Interviewer: The target is a glutamine amidotransferase domain-containing protein from Bacteroidota.

Target sequence: MVTIINFGSKKTPLIASVVASCGKENRIVNWDDCIDDDLKSATKLIFSGSPTMFTQADLDPYISKFSFIKNGQIPVLAICFGHQLMGILHGATIFRGEEVRTENKIRVLKKDTLFDGLFPTCEMKEDHTEGISLPAGFIHLATSASYTNEAMRHPTLPLWGVQFHPEVSGSNGEKLIGNFLR

Starting minibinder: RTMREIIEEAKDKNDAELDVFMEDIYEVVESLGDEEFDRRMFAAYDGIDALQKGDEDEFERVMEKYRLQ

Computed backbone of the complex, before any changes:
């Protein structure tokens, strides 16, 4: 069971559609309704995006509820807002950057399994005004001309974050989500 | 040969040739070890972009920024 934690993105149903197209059972759970039984039934987690801006929100509820991912017991792909949350949980710095509301060329820095078939570059949809620094010790997986931390991975745990939206990036995004689900 | 010399070979390559060439560059950077792996990859992407645009001044700034010879 792939459990999709919904942080409020209108794109969250499209995450579920891609996971289903990969032949995986999935369900969507709202982040504020998430309980231990939701997590115990999951083999993998996907964190959605959100219209919430970290520079303007109370972070304590998110940190309190999702610090458990640092235990590394469940694989996580964190998208956009989720990527920033994963960064914050690991000591990264949130900042305001340029508004990005377009397709962007992603430059793959490392041949991680998440990016199988996507090296050297791939087009992905972006929709963000905030960025996240690379947490200390995380592996930097991808960059772009306009934003440095497009993708990252924990050095030893199955925790991946991407700033772009694979769920609306066509075959490139479907390939990336499929790579995570293997 | 130096990382700079390898990057300079991309000047006249088309898009399909660049994708193949980036595989070759990746193998070279990997063979040099983990130290400064990211800087070399950044330099390759930025340096090739500058060469493809014919921007010699930007190419030199990239080489200086990432400390390549």
């Amino acid at each position: 069971m792939v459990t999709i934690i919904n942080f409020g993105s209108k794109k969250t149903p499209l995450i579920a559609s891609v996971v289903a197209s990969c032949g995986k059972e999935n369900r969507i759970v709202n982040w504020d309704d998430c309980i231990d039984d939701d997590l115990k039934s999951a083999t993998k987690l996907i964190f959605s995006g959100s219209p919430t801006m970290f520079t303007q929100a109370d972070l304590d509820p998110y940190i309190s509820k999702f610090s458990f991912i640092k235990n590394g017991q469940i694989p996580v792909l964190a998208i956009c807002f989720g990527h920033q949350l994963m960064g914050i949980l690991h000591g990264a710095t949130i900042f305001r950057g340029e508004e990005v509301r377009t397709e962007n060329k992603i430059r793959v820095l490392k041949k991680d399994t998440l990016f199988d078939g996507l090296f050297p570059t791939c087009e992905m949809k972006e929709d963000h005004t905030e960025g996240i620094s690379l947490p200390a010790g995380f592996i930097h997986l991808a960059t772009s001309a306009s934003y440095t931390n497009e993708a990252m991975r924990h050095p030893t745990l199955p925790l991946w974050g991407v700033q772009f939206h694979p769920e609306v990036s066509g075959s490139n995004g479907e390939k990336l989500i499929g790579n995570f689900l293997r | 040969r130096t990382m700079r010399e390898i990057i300079e070979e991309a000047k006249d390559k088309n898009d399909a040739e660049l994708d193949v060439f980036m595989e070759d560059i990746y193998e070279v950077v990997e063979s040099l070890g983990d130290e400064e792996f990211d800087r070399r990859m950044f330099a390759a992407y930025d340096g090739i972009d500058a060469l493809q645009k014919g921007d010699e001044d930007e190419f030199e700034r990239v080489m200086e920024k990432y400390r390549l010879q």

Designer: All structures and binding outcomes here are computed, not measured.

Interviewer: Before I order binder substitutions Tyr26Arg and Tyr45Phe, do they hurt binding?

Designer: Yes, predicted binding suffers badly. Originally, Tyr26 hydrogen-bonds to the target's Lys111 backbone, and Tyr45 to its Val108 and Pro120 backbones. With both replaced, no reliable placement emerges.

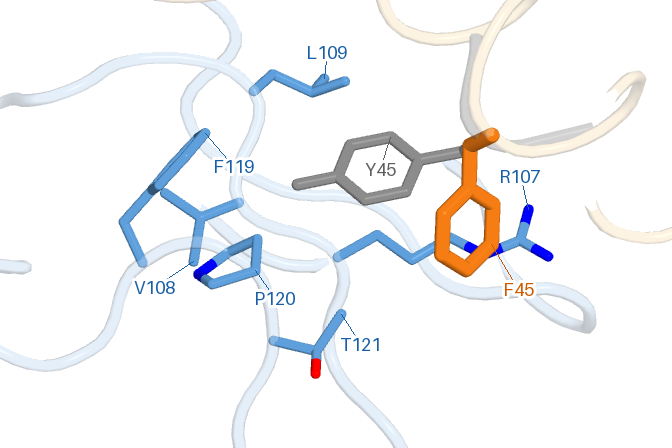
Tyr45Phe on the earlier pose near target Val108 and Pro120, with the old side chain gray, the new orange and target residues blue. Each close-up shows one of several predicted models, with close polar atoms joined by dashes; the description keeps to bonds found in a majority of the models.

Interviewer: Up, down or flat for Tyr45Phe with Gln52Lys?

Designer: Sharply down, in the prediction. The binder shifts, and Phe45, lacking tyrosine's hydrogen bonds, leaves target Arg107 for Lys110, Lys111 and Phe119. Position 52 makes no steady contact either way, so I suspect the missing hydroxyl.

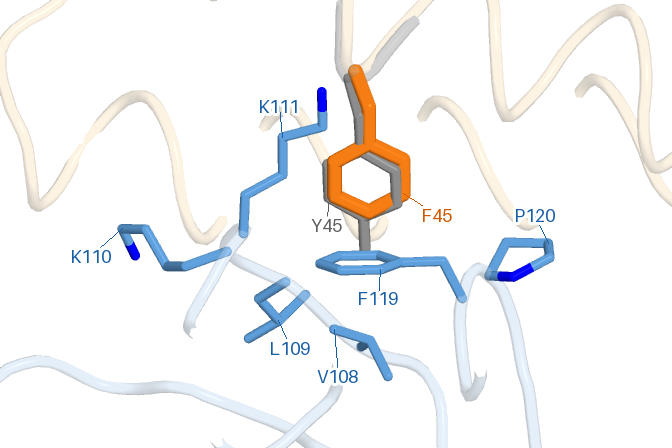
Tyr45Phe near target Lys110, Lys111 and Phe119, with the old binder laid onto the new pose.

Interviewer: Is binding worse or better with Glu17Gln and Phe42Met?

Designer: Predicted better, making this the running best. On the third helix, Phe42 lies against target Leu109, His140 and Thr143, while Met42 touches only Leu109. Position 17 stays outside the interface, so the contacts don't explain the gain.

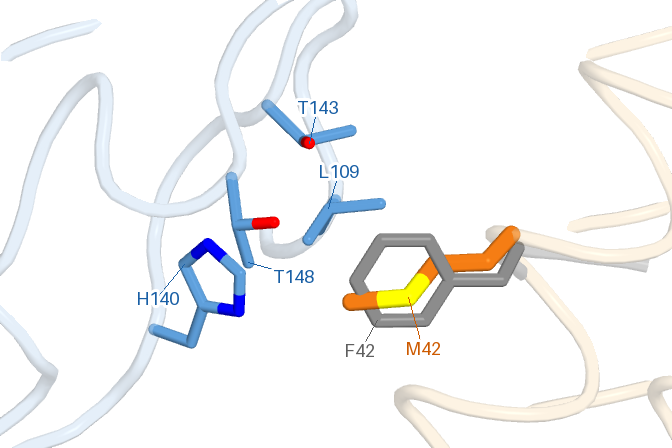
Phe42Met beside target Leu109, His140 and Thr143.

Interviewer: Would adding Met22Glu and Asp34Asn hurt?

Designer: Yes, severely: the predicted complex becomes unreliable. Met22, on the second helix, covers target Phe119 and Pro120, while Asp34 only grazes Lys110. Putting a charge against that greasy patch is the likelier problem.

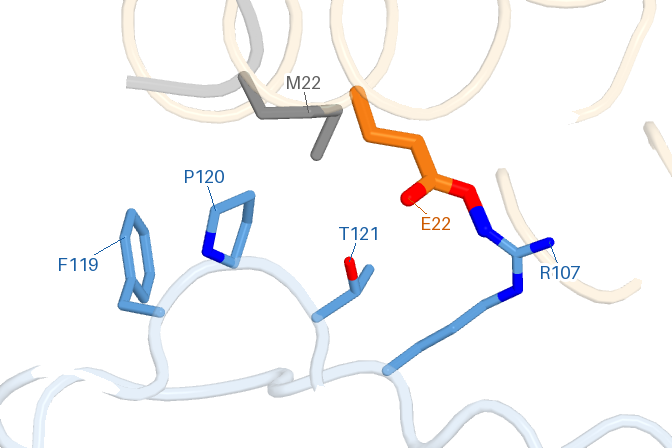
Met22Glu beside target Phe119 and Pro120.

Interviewer: Up, down or flat for Glu23Trp with Tyr45His?

Designer: Predicted far down, with no convincing binding position. Tryptophan cannot reproduce Glu23's salt bridge to target Lys111, and histidine may be too short for Tyr45's backbone bonds.

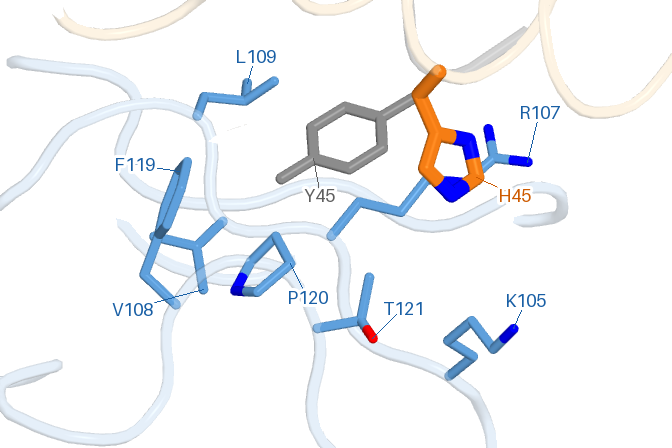
Tyr45His on the earlier pose near target Arg107, Val108 and Pro120.

Interviewer: Worse or better with Tyr26Glu and Tyr45Phe?

Designer: Much worse, as modelled, and the placement is uncertain. Glutamate might seem suited to the target's Lys110 and Lys111, but Tyr26 lays a ring against both and Phe119. That ring disappears along with Tyr45's hydroxyl.

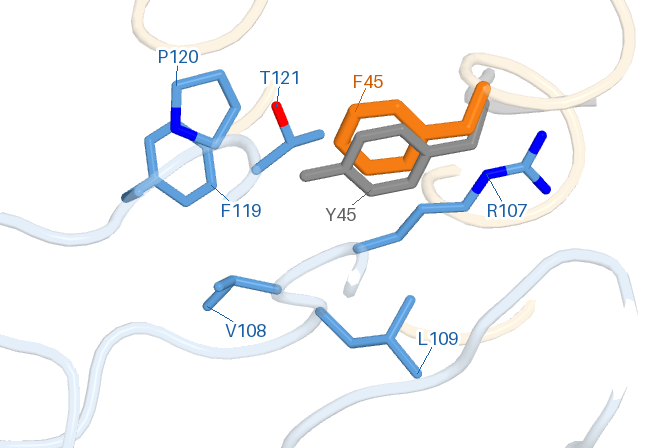
Tyr45Phe on the earlier pose near target Val108, Leu109 and Pro120.

Interviewer: Do Met22Phe and Met41Phe harm binding?

Designer: Yes, predicted binding falls steeply, with no dependable fit. Both methionines rest on target Phe119. Phenylalanine is also hydrophobic, but two rigid rings may crowd a spot that flexible chains accommodate.

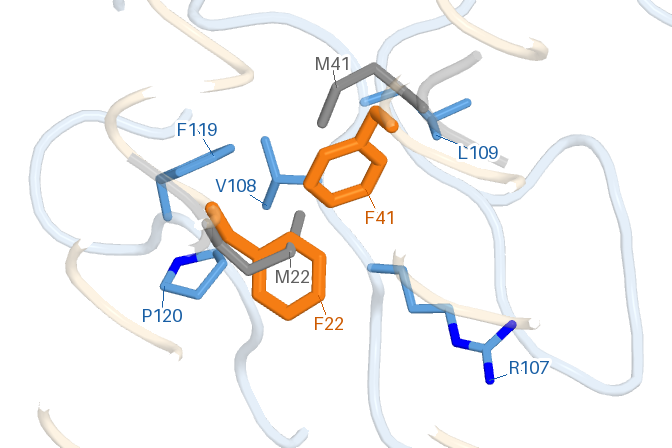
Met22Phe and Met41Phe on the earlier pose around target Phe119 and Pro120.

Interviewer: Which direction for Met41Phe with Tyr45Leu?

Designer: Far down in the model, which cannot place this candidate reliably. Leucine lacks Tyr45's ring and hydroxyl, and Phe41 replaces a flexible contact with target Phe119. Either could be responsible.

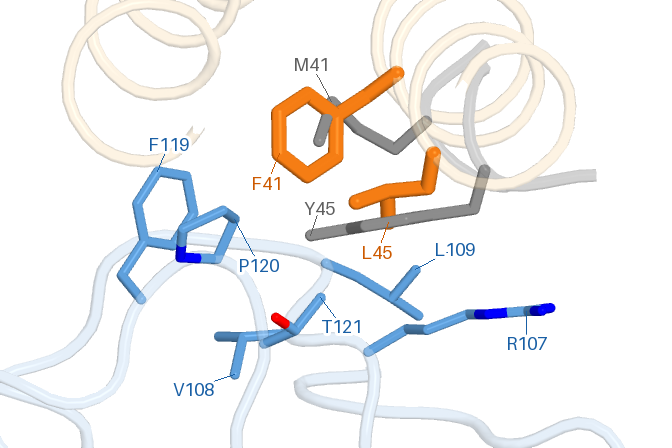
Tyr45Leu and Met41Phe near target Leu109, Phe119 and Pro120.

Interviewer: Worse or better with Arg4Lys and Phe37Gln?

Designer: Predicted better, and both join the running best. Gln37 keeps the phenylalanine's contact with target Lys110, and binder Asp49 gains a salt bridge to Arg107. A polar side chain may suit that charged neighbor, though Lys4, away from the interface, could also contribute.

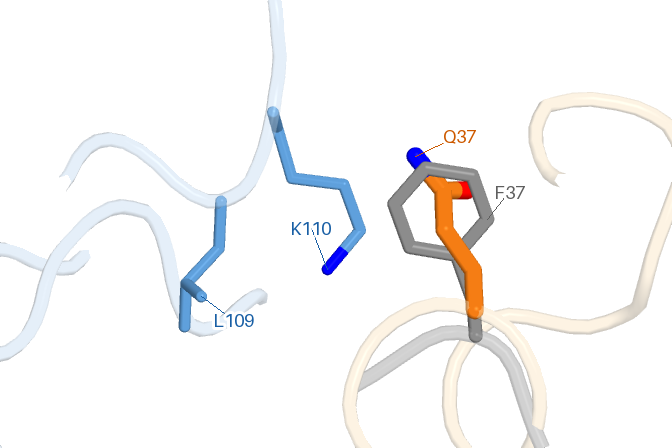
Phe37Gln beside target Leu109 and Lys110.

Interviewer: Before I order Tyr45Asp with Asp49Gln, does binding suffer?

Designer: Yes, heavily, by the prediction, and no credible complex emerges. Aspartate puts a short, charged group where Tyr45 packs against target Leu109 and Pro120, while neutral Gln49 cannot keep the salt bridge to Arg107.

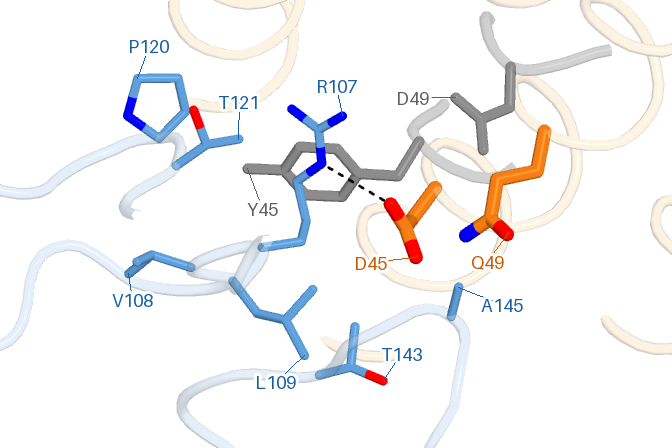
Tyr45Asp and Asp49Gln near target Arg107, Val108 and Pro120.

Interviewer: Up, down or flat for Asp12Gly with Asp38Ala?

Designer: Predicted up, so both carry forward. Ala38 gives up the aspartate's salt bridge to target Lys110 and just brushes Leu109 and His140. Binder Asp34 takes over that bridge and touches Ile139, Met41 reaches Leu109, and Gln37 leaves Lys110. The smaller residue may let the helix settle, though Gly12, in a loop without steady target contact, may matter too.

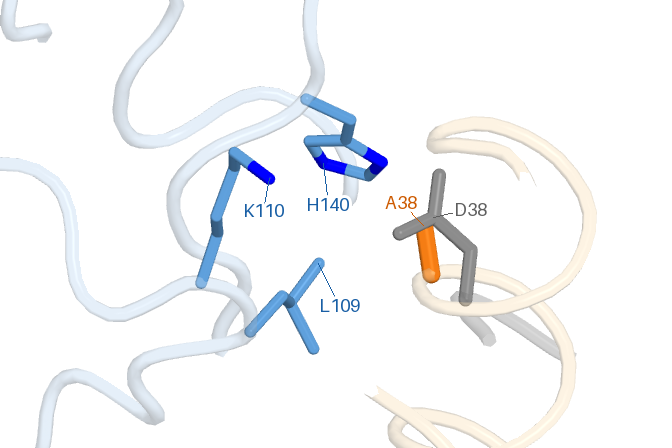
Asp38Ala beside target Leu109, Lys110 and His140.

Interviewer: Worse or better with Tyr26Phe and Asp34Leu?

Designer: Predicted much worse, without a trustworthy placement. Phe26 lacks the hydroxyl for bonding to the target's Lys111 backbone, and Leu34 cannot pair with Lys110's charge. I can't separate the two losses.

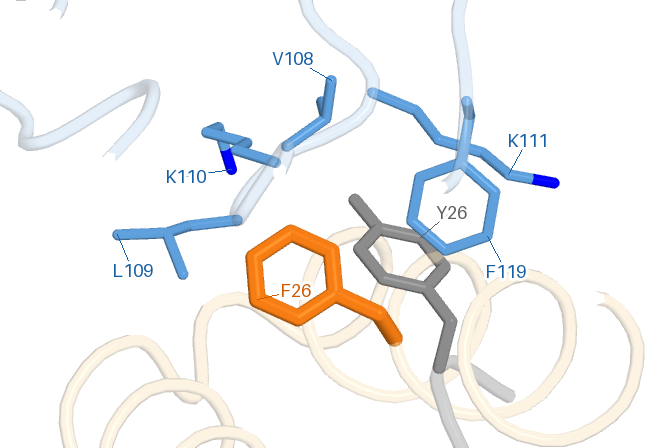
Tyr26Phe on the earlier pose near target Lys110, Lys111 and Phe119.

Interviewer: Would Ala38Ser with Tyr45Phe hurt?

Designer: Yes, predicted binding weakens. Ser38 gains a hydrogen bond to the target's His140 backbone. Phe45 still packs against Arg107, Leu109 and Pro120 but loses both of tyrosine's backbone bonds, which probably outweighs the gain.

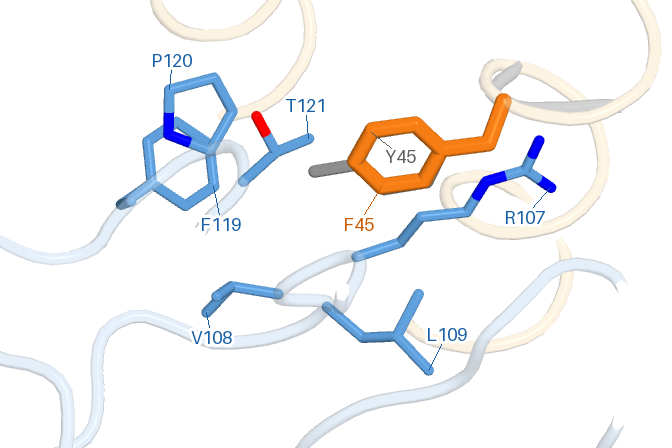
Tyr45Phe near target Arg107, Leu109, Pro120 and Thr121.

Interviewer: Up, down or flat for Tyr26Leu with Met41Ile?

Designer: Steeply down, in a prediction that finds no assured fit. Leucine removes Tyr26's ring and hydrogen bond, and branched isoleucine may not reach target Leu109 and Phe119 as Met41 does.

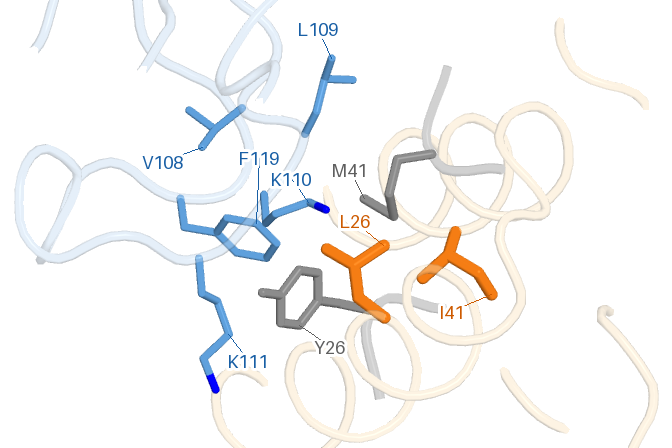
Tyr26Leu and Met41Ile near target Leu109, Lys111 and Phe119.

Interviewer: Worse or better with Asp19Lys and Tyr26Trp?

Designer: Neither; predicted binding is about unchanged, and the running best stays. Lys19 touches target Pro120 as aspartate does. Trp26 still covers Lys110, Lys111 and Phe119 without the backbone bond, so broad aromatic packing may compensate. Binder Gln37 moves its hydrogen bond from the Leu109 backbone to Lys110.

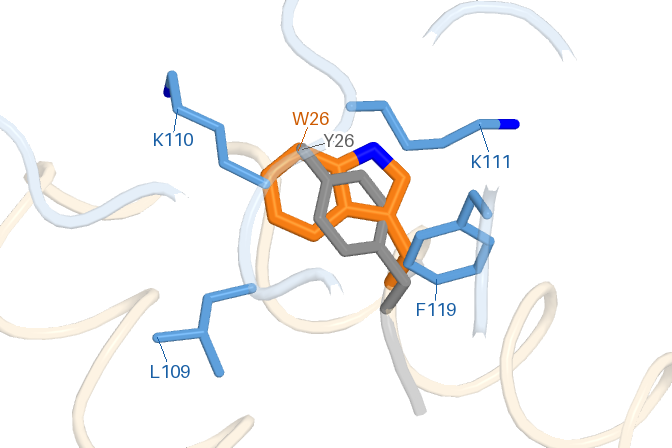
Tyr26Trp beside target Lys110, Lys111 and Phe119.

Interviewer: Does Tyr45Gln with Asp46Glu hurt binding?

Designer: Yes, predicted binding drops greatly. Gln45 still touches target Arg107 and bonds to the Val108 backbone, but loses Leu109 and Pro120. Glu46 only skims Arg107, where Asp46 forms a salt bridge. Keeping a polar tip and a charge apparently isn't enough.

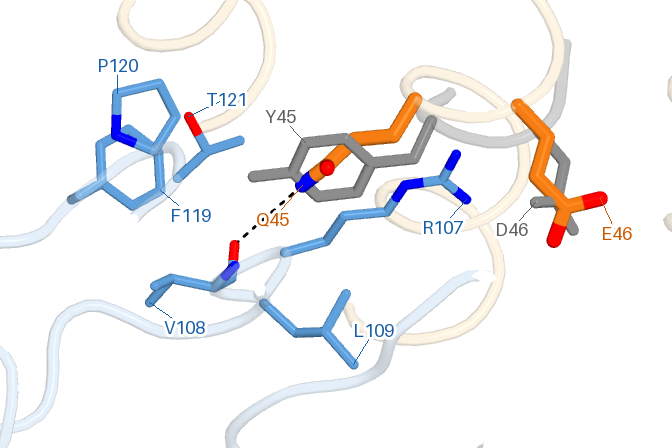
Tyr45Gln and Asp46Glu near target Arg107, Val108 and Pro120.

Interviewer: Which design is best overall?

Designer: The one carrying Arg4Lys, Asp12Gly, Glu17Gln, Phe37Gln, Asp38Ala and Phe42Met. It is predicted to bind far better than the start, with a confidently modelled interface.

Final sequence: RTMKEIIEEAKGKNDAQLDVFMEDIYEVVESLGDEEQARRMMAAYDGIDALQKGDEDEFERVMEKYRLQ

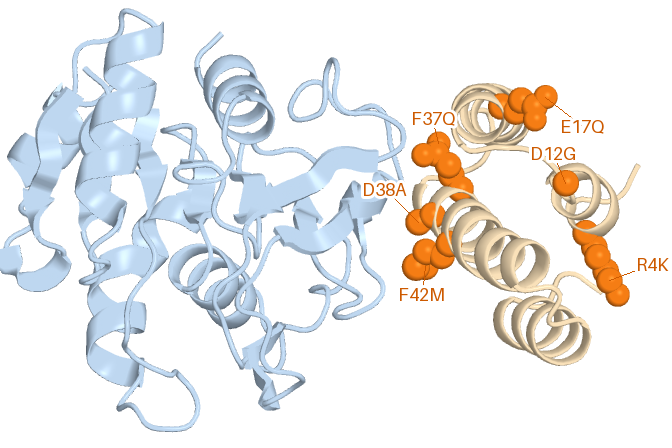
The final complex, with the target pale blue, the binder pale orange and side chains that differ from the start as orange spheres.

Interviewer: What does this target want from a binder?

Designer: The predictions favor Tyr45, whose ring packs on target Leu109 and Pro120 and whose hydroxyl appears to anchor the Val108 and Pro120 backbones. Binder position 26 suits a large aromatic, tyrosine or perhaps tryptophan, against Lys110, Lys111 and Phe119. Flexible methionines at 22 and 41 flank the target's Phe119, and Met42 ends up against its Leu109, His140 and Thr143.

Around that core, the models favor acids facing the target's positive charges: Glu23 for Lys111, Asp34 for Lys110, and Asp46 and Asp49 for Arg107. Polar Gln37, finally bonded to the target's Leu109 backbone, and small Ala38 complete the surface.

Since substitutions come in pairs, individual blame remains an inference, but the predictions argue against replacing Tyr45, putting a nonaromatic residue at 26, charge or rings at 22, rings or branching at 41, and removing the salt-bridging acids at 23, 34, 46 and 49.